# A nanobody against the helical face of a sugar transporter subunit

A glutamate stands on one helix of our target, about a turn from an alanine and a cysteine, placing a negative charge beside a small nonpolar patch. The protein is subunit IIA of the PTS lactose/cellobiose transporter from Enterobacteriaceae.

Target sequence: MTDEQRWFSIIACAGESFSLLNDALQAAKSGDITEAERCFNESENILQQAHHIQSESLQGEINGQPIAFSMLFVHAQDHLMNVLLAQNIYREFIELHKNKLSGR

Starting nanobody: QVQLVESGGGSVQAGGSLRLSCAASGSTEFVLQYGWFRQAPGKEREGVAALNLVDDKTYYADSVKGRFTVSLDNAKNTVYLQMNSLKPEDTALYYCAARLVASDYPFIEERYKYWGQGTQVTVSA

Here is the predicted structure of the unmutated complex.
Amino acid sequence: MTDEQRWFSIIACAGESFSLLNDALQAAKSGDITEAERCFNESENILQQAHHIQSESLQGEINGQPIAFSMLFVHAQDHLMNVLLAQNIYREFIELHKNKLSGR
Amino acid sequence: QVQLVESGGGSVQAGGSLRLSCAASGSTEFVLQYGWFRQAPGKEREGVAALNLVDDKTYYADSVKGRFTVSLDNAKNTVYLQMNSLKPEDTALYYCAARLVASDYPFIEERYKYWGQGTQVTVSA
């Protein structure tokens, strides 16, 4: 896998992971907590696959193969970090909806 | 951007074996997961086997575990499904599918972007 293929794959995984976070929230808002949790867990798993791809590149840099700077590389890292933050926030949103259903 | 063409289907008696092939072409370097699905007459399409290209993990439905094996020949860009000890209930139209992301939830058909036309497998008692 070339560096360019890695960056595109990370962006694709981050995009689908974020789409699943939105699906999870919509399911929670509709009262379907089982579906919300399923989408959220899939989102986490897809992002773990993107981390695996990133880790291969970081291992190469540690071993003396520096990553060439590019705007695509920066873009991929931005997407990955944004979705990691969003997962923590969307977990709390889903919990709020769960509590609303159960404590009302 | 990814085209999939299945082959190798046919008729076989129970206990027999078949190997399905799925030739992938186009932007195959971006595929991170392949799946095999099947649809029996009057039933919903279901996942059968999958291969995650990020970690090389394989997945199987409980109904085929131990009998079916999924593999990839990178040189030919061809995914195989080896089906052994076939049963009449394995009779279905078998589809190859591909996606540009990977997950440990490989049998959600809505997550697969690219699909083949299917190849028929018929297993007689």

Numbering runs sequentially along each chain, without an antibody scheme. Every structure and outcome here is computed: a prediction model's interface score judges each variant, and nothing is measured in an assay.

That glutamate is the target's E16. It forms a salt bridge with R99 in the nanobody's CDR3 loop, while nanobody V101 rests against target A12, C13, E16 and I46. The rest of CDR3 reaches target residues around E42 and N45, CDR2 meets Q49, H52 and I53, and CDR1 lies near the target's N-terminus.

## CDR3 and the helix around N45

S103M, in CDR3, is predicted to be harmful. The serine only grazes target E42, N45, I46 and Q49, and with methionine the model finds no reliable placement for the nanobody. A long side chain may not fit so close to the helix.

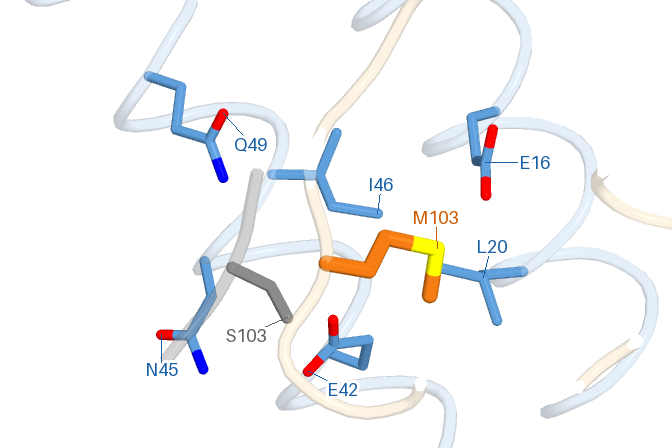
S103M near target E42, N45, I46 and Q49, with the old side chain gray, the new one orange and target residues blue. Only one of the repeated predictions is pictured each time, with dashes for its possible hydrogen bonds; the text counts only contacts that most of the models share.

With E29D + L32R + R111S, the modelled interaction gets weaker and the pose becomes uncertain. In CDR1, E29 originally leans on target Q5 and L32 brushes M1, S9, C13 and I53. In CDR3, R111 forms a salt bridge with target E42, which serine cannot replace. Any of the three could be responsible, and the starting design stays.

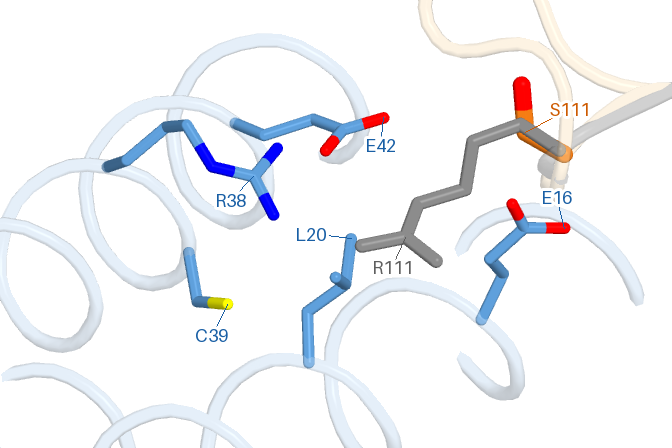
R111S, laid onto the earlier design's pose, near target E16, R38 and E42.

A102P is predicted to stabilize the complex. Alanine hardly reaches target I46 and Q49, whereas proline packs against Q49, and neighboring nanobody S103 gains a hydrogen bond to target N45. Proline restricts the backbone, so it may hold CDR3 in a suitable shape. This becomes the best design so far, and the parent of what follows.

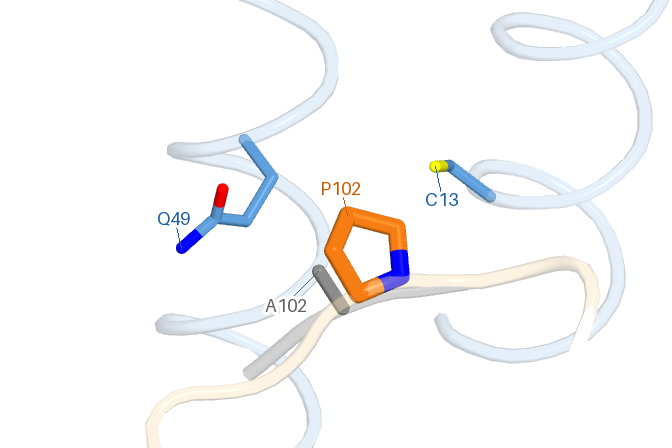
A102P with target C13 and Q49.

Y105L is far inferior by the score. The CDR3 tyrosine lies across target N41, E42 and N45, and the leucine variant has no dependable pose. Leucine is hydrophobic too, but probably cannot cover this polar stretch as a flat ring does.

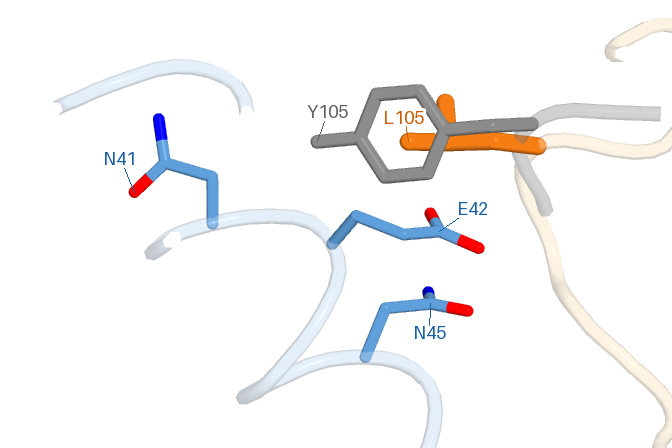
Y105L beside target N41, E42 and N45.

F30G + L32M + Y105R is predicted to destabilize the complex severely, and the model cannot settle on a pose. Glycine removes the CDR1 ring touching target Q5 and F8, methionine alters a marginal contact, and arginine replaces the ring beside E42. A charge complementary to E42 does not rescue this combination.

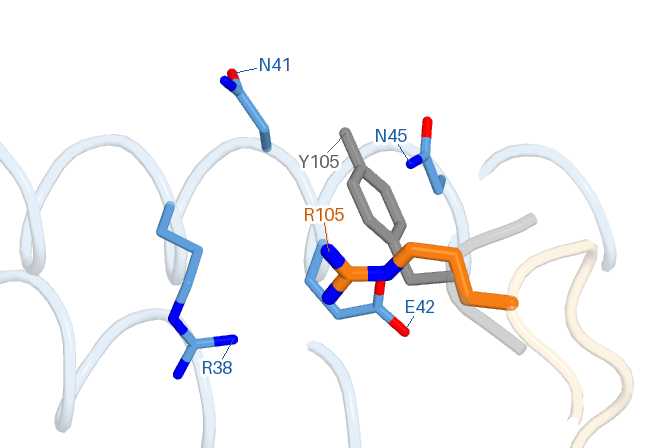
Y105R among target R38, N41, E42 and N45.

For E29Y + V101L + P102F, the modelled interaction gets much weaker. All three side chains grow: one beside target Q5, one on the A12 and C13 patch, and one against Q49. Crowding under CDR3 is plausible, though no trustworthy pose emerges to show it.

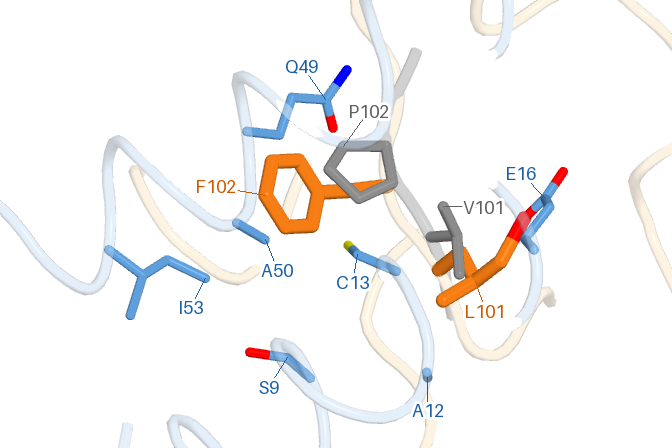
V101L and P102F near target A12, C13, E16 and Q49.

## CDR1 and the charged side of CDR3

L32I is predicted to be very harmful. The CDR1 leucine makes only glancing contact with target M1, S9 and I53, so the contacts do not explain why the pose is lost. Isoleucine branches closer to the backbone and might disturb the nanobody's own loop packing.

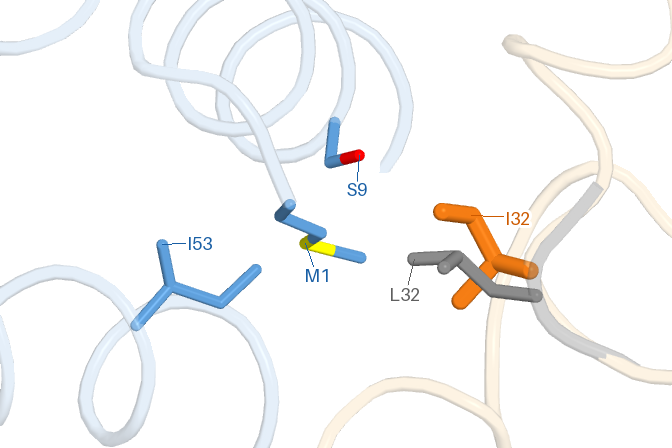
L32I near target M1, S9 and I53.

R111N is also far inferior by the score, with no convincing pose. The nanobody's arginine packs against target E42 and pairs with its charge, despite the positive target R38 nearby. Asparagine is shorter and neutral, so this single mutation suggests that reach and charge are worth more than relief from that repulsion.

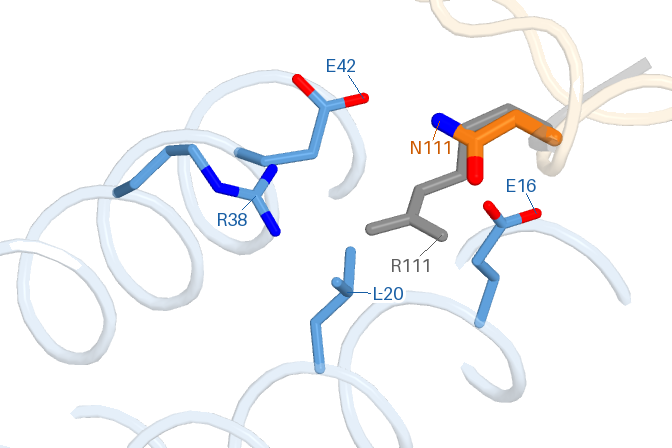
R111N with target E16, L20, R38 and E42.

D55I + E109P + R111Y is predicted to destabilize the complex greatly. Neither D55 in CDR2 nor E109 in CDR3 has a steady target contact beforehand, while tyrosine gives up the salt bridge to target E42. The pose is unresolved, and the previous variant makes position 111 the leading suspect.

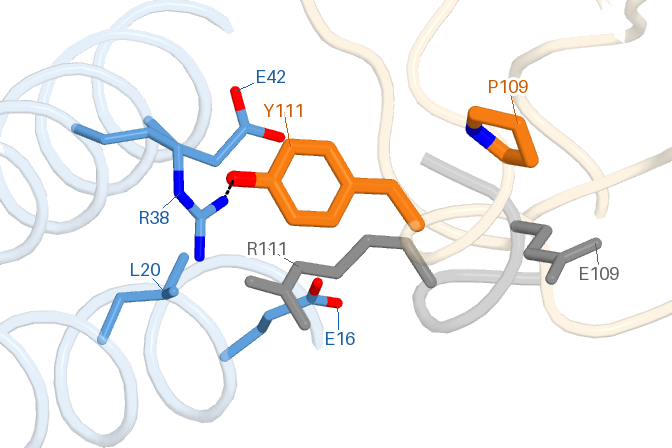
R111Y and E109P, shown with target E16, R38 and E42.

With F30V, the modelled interaction gets stronger. Phenylalanine touches target Q5 and F8, whereas valine touches M1 and Q5, and nanobody E29 loses its contact with Q5. A compact hydrophobic side chain may seat CDR1 more comfortably at the start of the helix. The best design so far now carries A102P + F30V.

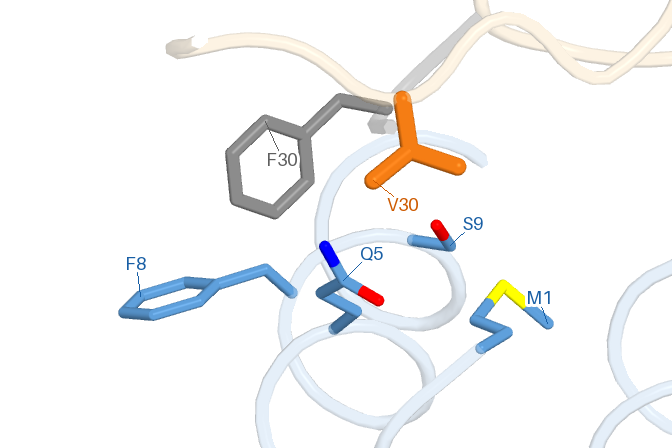
F30V beside target M1, Q5, F8 and S9.

## The polar anchors at E16, N45 and Q49

S27I + N52D + R99K is predicted to be strongly harmful and yields no clear pose. S27 in CDR1 has no lasting target contact, N52 in CDR2 hydrogen bonds to target Q49, and R99 pairs with target E16. Lysine keeps the charge but lacks arginine's broad hydrogen-bonding tip, one possible cause among three.

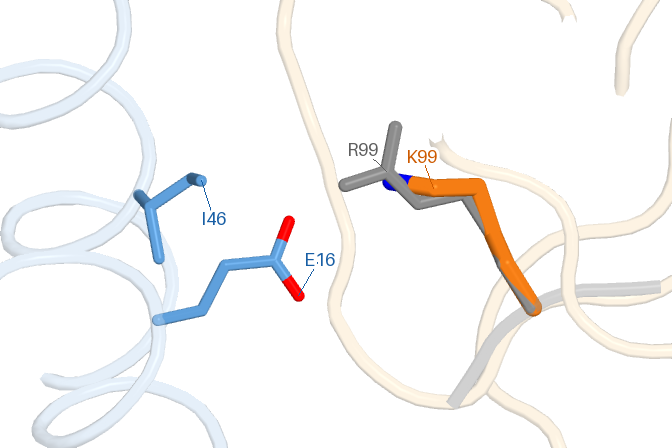
R99K, laid onto the earlier design's pose, with target E16 and I46.

The modelled interaction gets far weaker with P102Y + D104S + Y105G. Together they replace the proline against target Q49, shorten the aspartate that hydrogen bonds to N45, and remove the ring over N41, E42 and N45. With so much of CDR3 changed and no firm pose, blame cannot be divided.

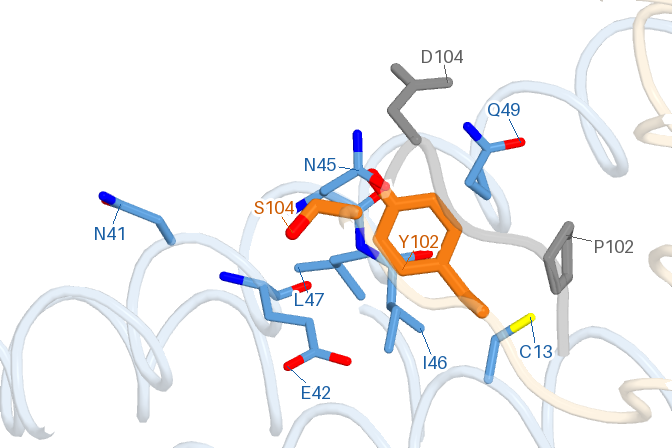
P102Y and D104S, laid onto the earlier design's pose, near target N45, I46 and Q49.

L32I + N52D + R99K scores as greatly inferior, again without a credible pose. Nanobody L32 now packs against target M1, and the other two mutations affect the links to Q49 and E16. L32I is already very harmful alone in the predictions, so this says little about its companions.

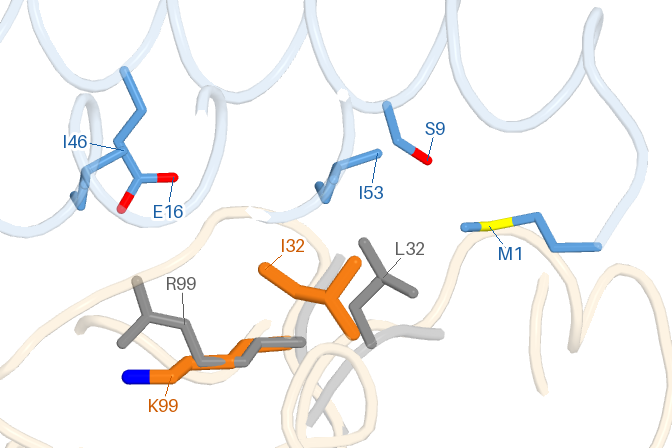
L32I and R99K, laid onto the earlier design's pose, near target M1, E16 and I53.

## CDR2 and the surface around H52

V54I + D55T + Y105F is predicted to be harmless, scoring about the same as the best design so far. In CDR2, isoleucine keeps valine's contacts with target H52 and I53, and threonine packs against H52, which aspartate only skims. Phenylalanine retains tyrosine's contacts with N41, E42 and N45, suggesting that the ring matters more than the hydroxyl. These mutations are not carried forward.

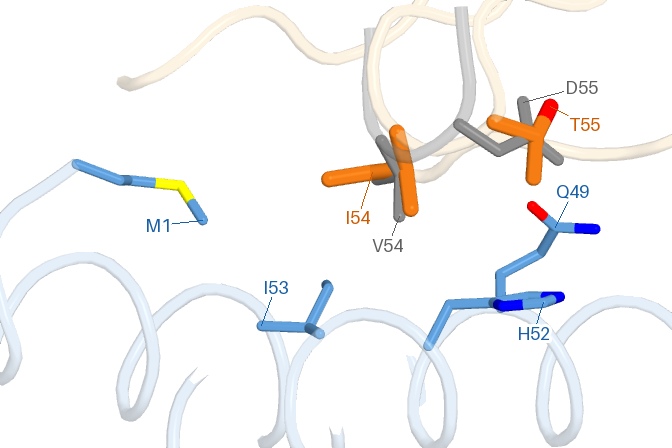
V54I and D55T near target Q49, H52 and I53.

L32N + V54F + P102I is predicted to destabilize the complex heavily. It puts a polar group where leucine meets target M1, a bulky ring where valine meets H52 and I53, and a less constrained backbone beside Q49. Each could contribute, and the model offers no assured pose to separate them.

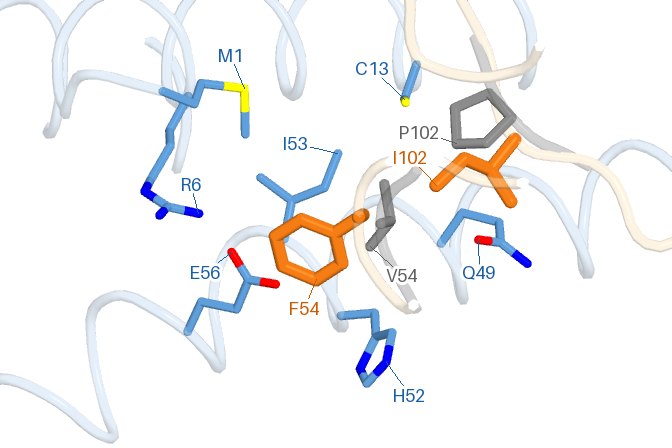
V54F and P102I, laid onto the earlier design's pose, near target Q49, H52 and I53.

N52D + D55I + E109P is superior by the score, and all three are kept. Nanobody D52 preserves the hydrogen bond to target Q49, I55 packs against Q49 and H52 where aspartate scarcely reaches, and V54 gains contact with Q49. P109 stays away from the target. CDR3 adjusts too: S103 switches its hydrogen bond from target N45 to E42, D104 keeps its backbone bond to N45 but loses the other, and Y105 leaves N41.

The added CDR2 packing is an appealing explanation, but no mutation is isolated. All three appear in earlier losing variants, which points suspicion at their partners there, R111Y and R99K among them.

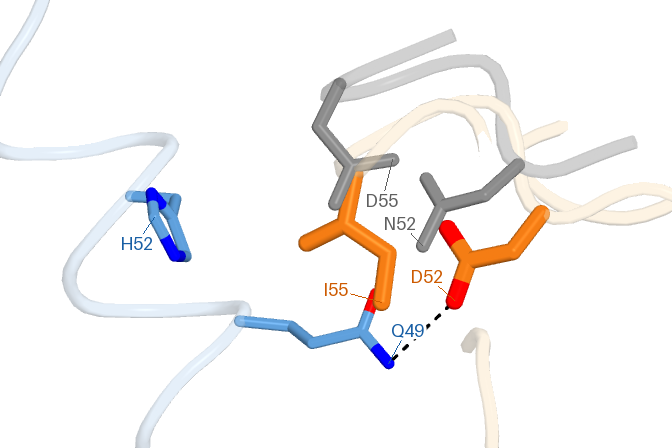
D55I and N52D with target Q49 and H52.

## What this surface asks of a binder

The best design overall carries F30V + N52D + D55I + A102P + E109P. It is far superior to the start by the score, although its predicted interface is only moderately confident.

Final nanobody: QVQLVESGGGSVQAGGSLRLSCAASGSTEVVLQYGWFRQAPGKEREGVAALDLVIDKTYYADSVKGRFTVSLDNAKNTVYLQMNSLKPEDTALYYCAARLVPSDYPFIPERYKYWGQGTQVTVSA

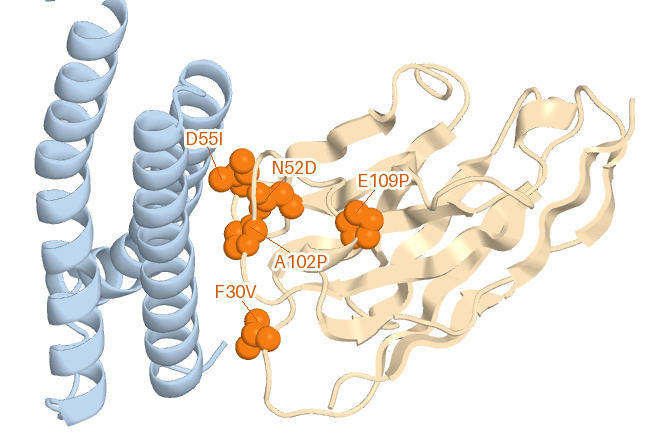
The final complex, with the target pale blue, the nanobody pale orange and side chains that differ from the start as orange spheres.

The predictions favor arginines facing the target's glutamates: in the final model, nanobody R99 pairs with E16, and R111 with both E16 and E42. Between them, CDR3 presents a compact V101 to the target's A12 and C13 patch, a proline at 102 to Q49, a small polar S103 to E42, and D104 to N45. Nanobody position 105 appears to need an aromatic ring over target E42.

In CDR2, the favored arrangement is a hydrogen-bonding residue at 52 for target Q49, with medium aliphatic side chains at 54 and 55 covering Q49, H52 and I53. In CDR1, valine at 30 suits target M1 and Q5, and leucine is best kept at 32.

The predictions argue most directly against removing the charge at nanobody position 111, trading the ring at 105 for leucine, placing isoleucine at 32, or lengthening S103 to methionine. Lysine at 99 and added bulk at 101 or 102, or a ring at 54, also look risky, though that evidence comes only from combined mutations.